# A nanobody against Clostridium FliT

The target is the flagellar protein FliT from Clostridium, or possibly one domain of it: MKLDLERDMENLRDVTCELIDKLQKNDYDALENLMDERQKLLDNLEKLHCTKERYRDAIDQFQVITFQQKLSKIMAEKKHKLREKIDDISRRKSLTKGYNKHIGASIFSKKI

The binder, a nanobody, starts as: EVQLVESGGGLVQAGGSLRLSCVASGIEVEISFLAWYRQPPGNERDWVATIFGRYTDYADSVKGRFTVSRDNAKNTLYLQMNSLEPEDTATYYCWDWEDDIWGQGTLVTVSS

The predicted pose of the binder on its target:
């Protein structure tokens, strides 16, 4: 159980770094798969029902907010292309869209 | 002020190995998106490798021969180059994506 939180947080950071690399290279082919993998990790983290203190400690340990801010920056810079892809992904996953908006507002600050 | 200083270049025989270093100041390499590029004589800069968090990626031409790594305590990025070929002859640069800062470069010459 303890390893699941730290493992999933570290994997979340790693997927975030790969997303940033692909966006920096203008490689949008992997975007949907990486976004899906990222979303699965977020869903797993929510299911763990850990205390807020444990989540904060893991977020700090793996610097998750820092990497999320870097992702948000590059998505804003690429927004013309990304808006179409993000909207398409969100439209196909309408239930997940509501869930993503909630998670993004509470943990990762603002929409992509 | 962000600064990147490459070192470790030189003359090496084909099949040999060389390790390049890039010492950073003004950033923390642990959380930075960093890359190696190279500029062959008379040509444009080509991407070689990326490191960001635990994520790494390589140009097809160097996969299996080059390894990017870092030492967070020394705030230093490395490029281990093995099985060098004359086509690897170039000035090698490290690059900080977020600040768009390049180092001065270090020359690698691979002789037949």
């Amino acid at each position: 159980m303890k390893l699941d939180l730290e493992r999933d947080m570290e994997n979340l950071r790693d997927v975030t770094c790969e997303l940033i690399d692909k966006l920096q290279k203008n490689d949008y082919d992997a975007l949907e798969n990486l976004m899906d993998e990222r979303q699965k990790l977020l869903d797993n983290l929510e299911k763990l029902h850990c205390t807020k203190e444990r989540y904060r400690d893991a977020i700090d340990q793996f610097q998750v907010i820092t990497f999320q801010q870097k992702l948000s920056k590059i998505m804003a810079e690429k927004k013309h292309k990304l808006r179409e892809k993000i909207d398409d992904i969100s439209r196909r996953k309408s239930l997940t869209k509501g869930y993503n908006k909630h998670i993004g507002a509470s943990i990762f600050s603002k929409k992509i | 002020e962000v600064q990147l200083v490459e070192s470790g270049g030189g003359l090496v025989q084909a099949g040999g190995s060389l390790r390049l270093s890039c010492v950073a100041s003004g950033i923390e390499v642990e959380i930075s998106f960093l890359a190696w590029y190279r500029q062959p004589p008379g040509n444009e800069r080509d991407w070689v490798a990326t490191i960001f968090g635990r994520y790494t990626d390589y140009a097809d031409s160097v996969k299996g021969r080059f390894t990017v790594s870092r030492d967070n305590a020394k705030n230093t990025l490395y490029l281990q180059m093995n099985s060098l070929e004359p086509e690897d002859t170039a000035t090698y640069y490290c690059w900080d994506w977020e600040d768009d800062i390049w180092g001065q470069g270090t020359l690698v010459t691979v002789s037949s």

The site is largely helical, spanning target residues E10 to K25 and Q63 to E77. It mixes acidic and basic side chains with the hydrophobic C17, I20, F67 and I74. Numbering is sequential along each chain and follows no antibody scheme.

All structures and binding outcomes here are predictions, with no affinity measurements behind them. Each mutant is compared with the parent sequence, meaning the best design so far.

## The CDR3 tryptophans

Would W95Y leave the nanobody binding any differently from the parent sequence? Yes, more weakly, by prediction. W95 rests against target Q24, and the mutant cannot be placed reliably on the target. Tyrosine's smaller ring may cover Q24 less well.

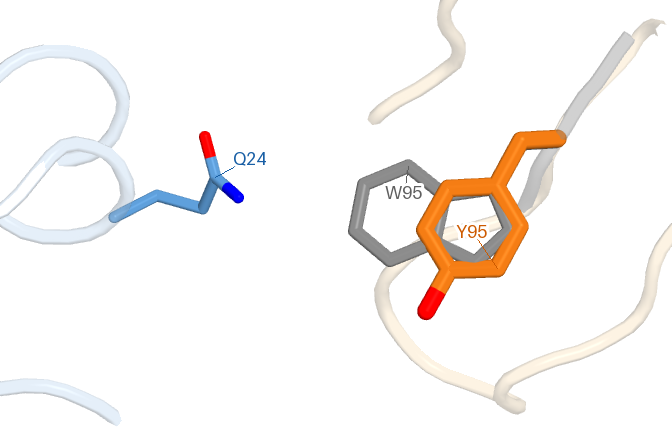
W95Y laid onto the parent's pose beside Q24, with the old side chain gray, the new one orange and the target blue. Only one of the repeated predictions is pictured each time, with dashes for its possible hydrogen bonds; the discussion ignores those that don't recur across predictions.

Does W97Q give better affinity? No, predicted affinity is poorer. W97 lies against target I20, Q24 and I74. The mutant's position is uncertain, but a flexible, polar glutamine is probably a poor substitute for a broad ring against two isoleucines.

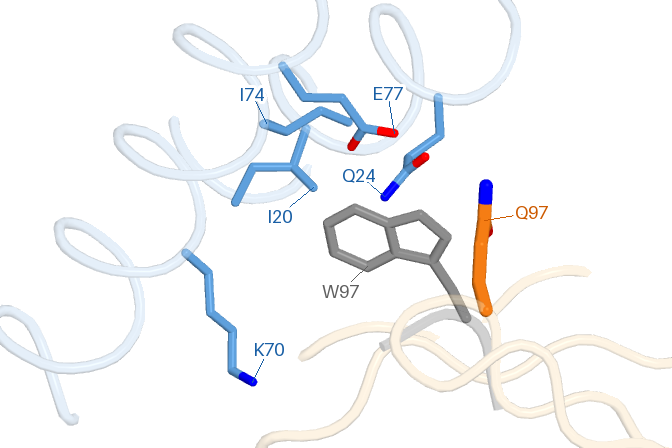
W97Q with target I20, Q24 and I74.

## CDR1 and CDR2 around target I20 and D21

How would F33S change engagement with the target? It weakens modelled engagement. In CDR1, F33 covers target I20, D21 and Q24. No dependable complex emerges with serine, which is probably too short to span them.

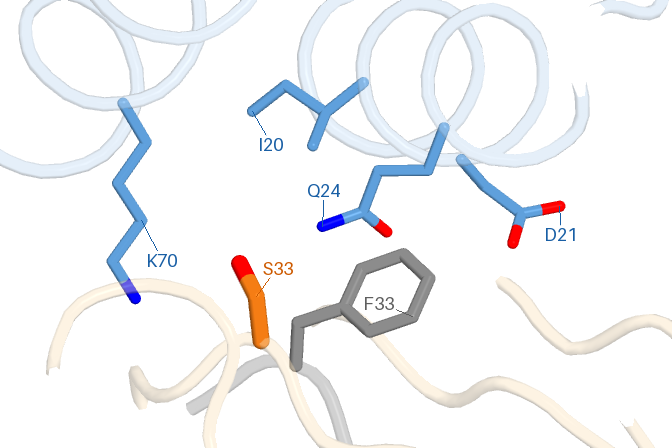
F33S with target I20, D21 and Q24.

What is the net effect of F52Y? A net loss in predicted binding. F52 of CDR2 nestles among target C17, I20, F67 and K70. The mutant's arrangement is unresolved, though an added hydroxyl could crowd this mostly nonpolar patch or be buried without a partner.

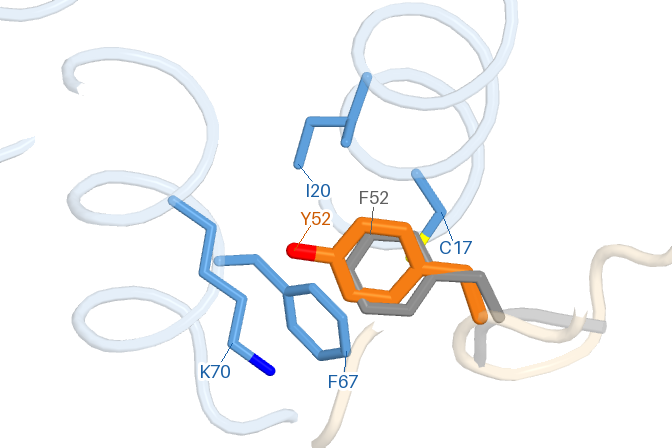
F52Y with target C17, I20, F67 and K70.

Any binding penalty from T50A? Yes, a penalty is predicted. T50 of CDR2 only grazes target D21 and K25, and the alanine mutant has no trustworthy placement. Such slight contact does not explain the result.

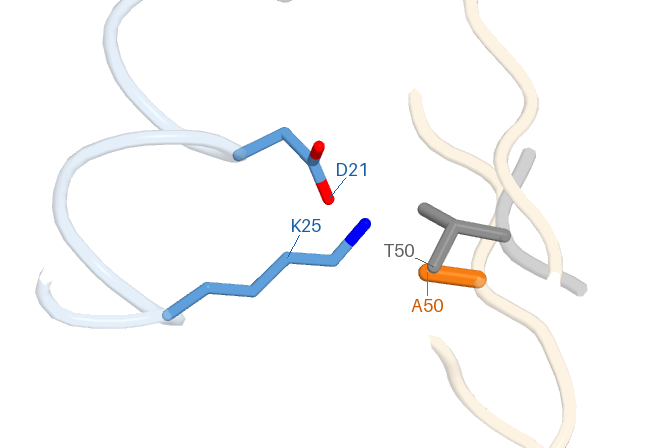
T50A with target D21 and K25.

## The loops facing target F67 and D14

After I31V, does the nanobody attach better than before? No, it is expected to attach less well. I31 of CDR1 leans on target T66 and F67, while its backbone hydrogen-bonds to K70. Valine leaves the docking uncertain, and having one carbon fewer may loosen the fit.

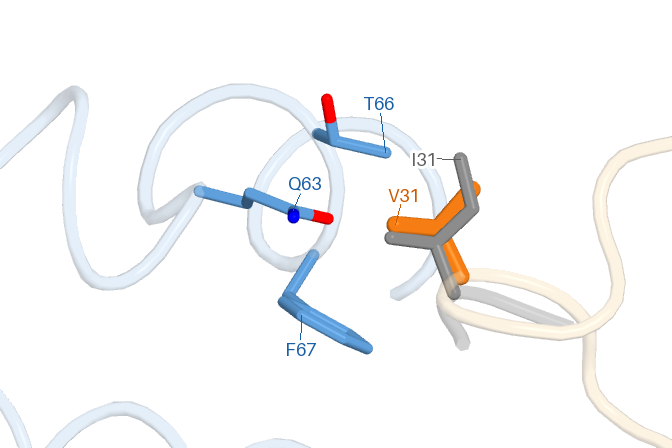
I31V with target Q63, T66 and F67.

Would R54L make any difference to binding? Yes, modelled binding is weaker. R54 of CDR2 forms salt bridges with target E10 and D14, despite the positive R13 nearby. The mutant finds no convincing orientation, plausibly because leucine cannot pair with either acid.

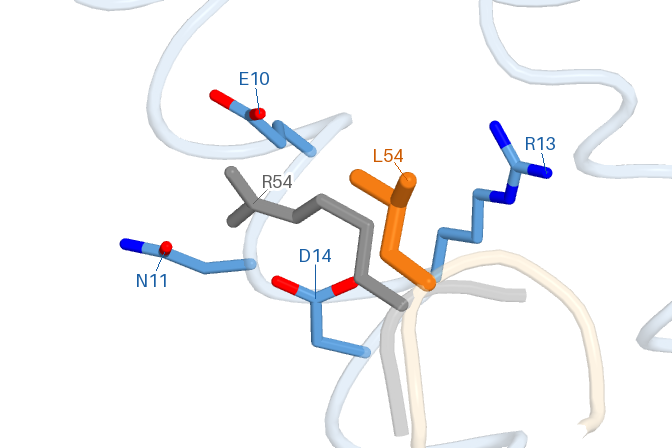
R54L with target E10, R13 and D14.

Does G53R improve affinity? No, computed affinity is poorer. G53 of CDR2 just brushes target C17 and F67, and the mutant cannot be positioned with certainty. Arginine may be too bulky here, or the loop may need glycine's backbone freedom.

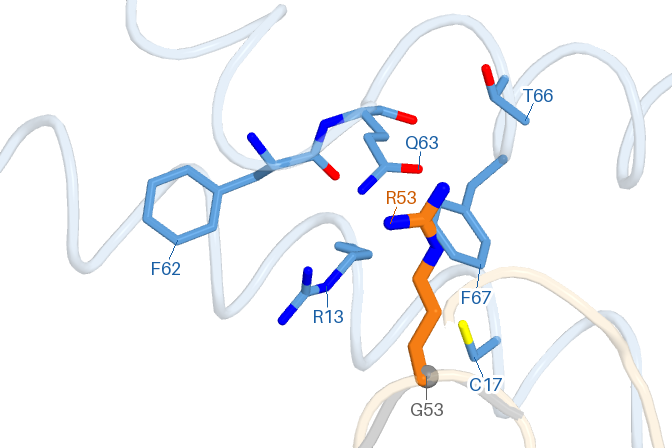
G53R laid onto the parent's pose near target R13, C17 and F67.

## Positions 55, 31 and 57 at the rim

How would Y55H change engagement? It strengthens predicted engagement, and this mutant becomes the parent sequence. Like the tyrosine, H55 of CDR2 sits against target E18 and D21 and hydrogen-bonds to D21. Binder T50 now also settles against D21. The smaller ring may allow a closer fit, although its own contacts do not explain the gain.

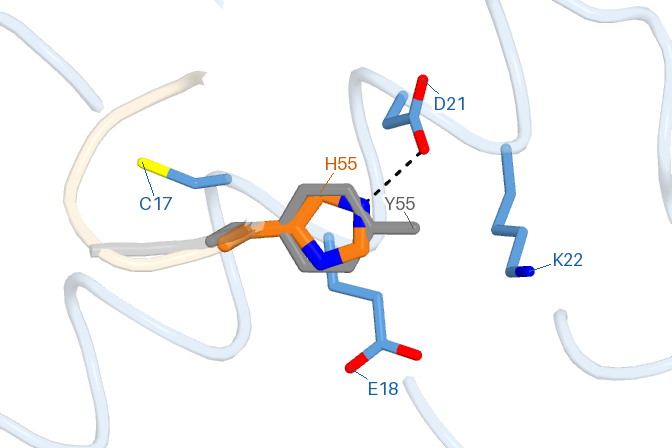
Y55H with target C17, E18 and D21.

What is the net effect of H55K? A large net loss in computed binding. Histidine's contacts with target E18 and D21 give way to an unresolved complex. Lysine would seem to suit two acids, so the result suggests that a rigid, hydrogen-bonding ring matters more here than positive charge.

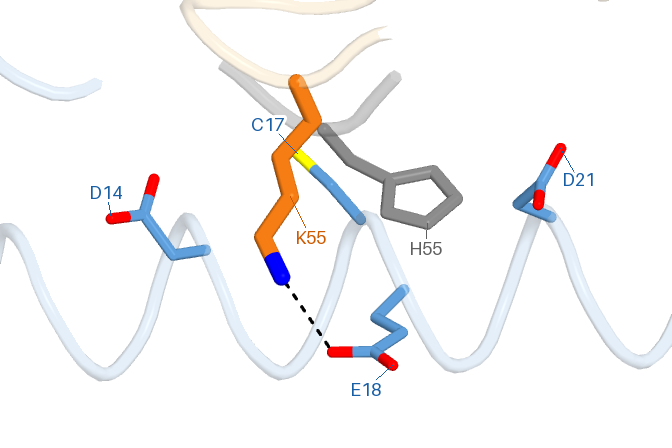
H55K with target D14, E18 and D21.

Any binding penalty from I31L? Yes, a large one is predicted. Isoleucine fits against target T66 and F67, whereas the leucine mutant has no reliable placement. The two are isomers, and valine also fared worse, so both length and branching probably matter.

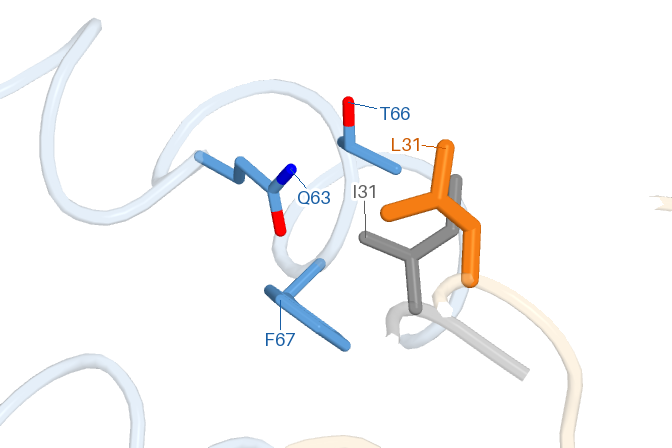
I31L with target Q63, T66 and F67.

Does the nanobody attach better after D57N? No, it is expected to attach far less well. D57 of CDR2 makes a salt bridge with target K25 while lying near the like-charged D21. Asparagine removes the charge behind both interactions, but with the mutant's docking uncertain, the cause of the loss is unclear.

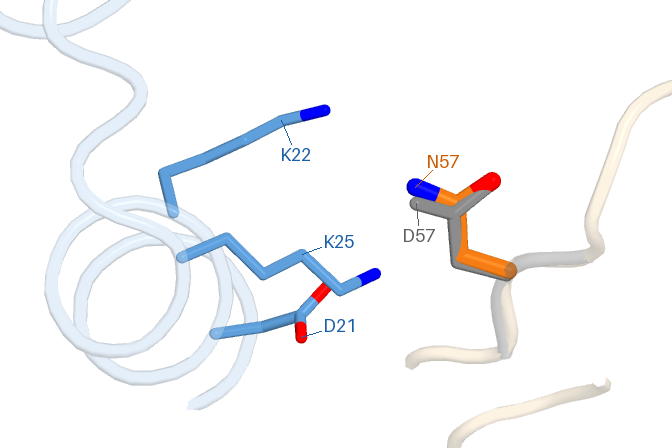
D57N laid onto the parent's pose near target D21 and K25.

## The surface from target C17 to K25

Would F33Y leave the nanobody binding differently? Yes, far more strongly in the prediction, and the edit joins Y55H in the parent sequence. The ring still covers target D21 and Q24 and now hydrogen-bonds to both, although its contact with I20 and that of binder T50 with D21 drop away. Serine also offered a hydroxyl, so tyrosine's advantage is probably a ring that holds one within reach of polar partners.

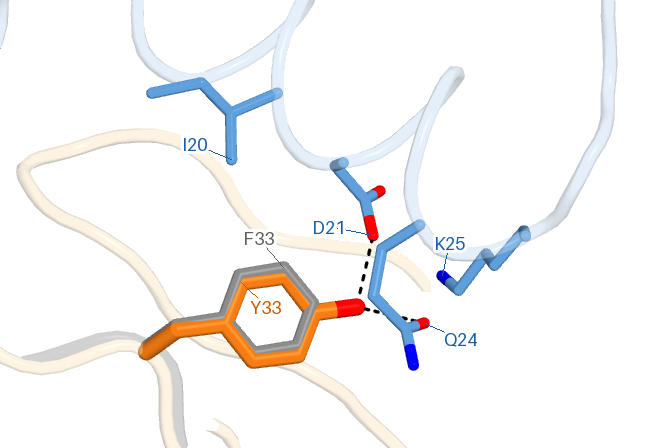
F33Y with target I20, D21 and Q24.

Does F52I give better affinity than the parent sequence? Yes, predicted affinity is better, and the edit is carried forward. Isoleucine keeps the contacts with target C17, I20 and F67 but gives up K70. Meanwhile binder Y33 gains contact with I20 and binder W97 loses it. Taken with the tyrosine result, this suggests that the patch prefers a compact, nonpolar side chain.

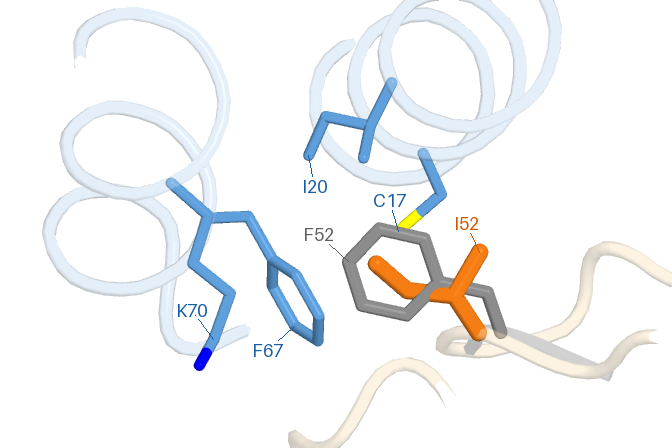
F52I with target C17, I20, F67 and K70.

How would D57S change engagement? It leaves modelled engagement about the same, so D57 stays. Serine gives up the salt bridge to target K25 but replaces the repulsion from D21 with a hydrogen bond, and binder Y33 gains a hydrogen bond to K25. These changes may cancel out. Negative charge thus appears dispensable in this parent, and its removal alone may not explain the asparagine result in the earlier one.

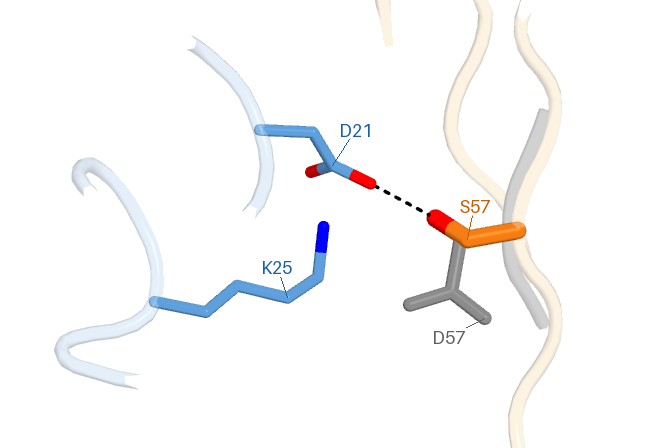
D57S with target D21 and K25.

What is the net effect of the reversal Y33F? A net loss in predicted binding, so Y33 stays. Phenylalanine still covers target I20, D21 and Q24, but the hydrogen bond to D21 disappears, as does one between binder T50 and target K25. Only the hydroxyl has been removed, which supports its value in this parent too.

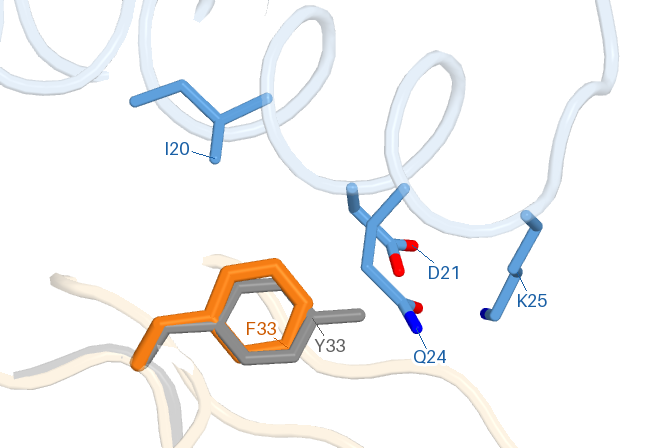
Y33F with target I20, D21, Q24 and K25.

## The design and its site

The best design carries F33Y, F52I and Y55H. It has a confidently modelled interface and is predicted to bind far better than the start: EVQLVESGGGLVQAGGSLRLSCVASGIEVEISYLAWYRQPPGNERDWVATIIGRHTDYADSVKGRFTVSRDNAKNTLYLQMNSLEPEDTATYYCWDWEDDIWGQGTLVTVSS

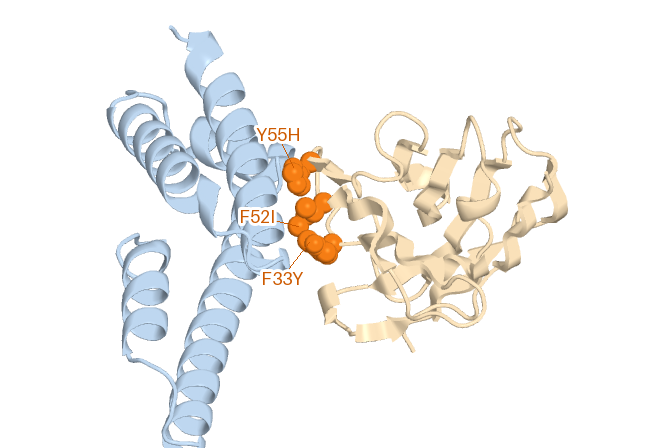
The final complex, with the target pale blue, the binder pale orange and the F33Y, F52I and Y55H side chains as orange spheres.

The predictions favor hydrogen-bonding rings around target D21: tyrosine at binder position 33 and histidine at 55. Against the hydrophobic surface, they favor isoleucine at 52 for target C17, I20 and F67, and at 31 for T66 and F67. They also favor keeping binder W95 and W97 over target Q24, with W97 reaching I74, and binder R54 paired with target E10 and D14.

Binder T50 and G53 are best kept, while position 57 accepts aspartate or serine. Binder W47 against target K25 and binder E98 paired with target K70 also belong to the modelled interface, though neither was varied.

The predictions disfavor smaller replacements for the tryptophans, serine at 33, tyrosine at 52, valine at 31 and leucine at 54. The largest predicted losses come from lysine at 55, leucine at 31 and asparagine at 57, so neither complementary charge nor close chemical resemblance makes an edit safe at this site.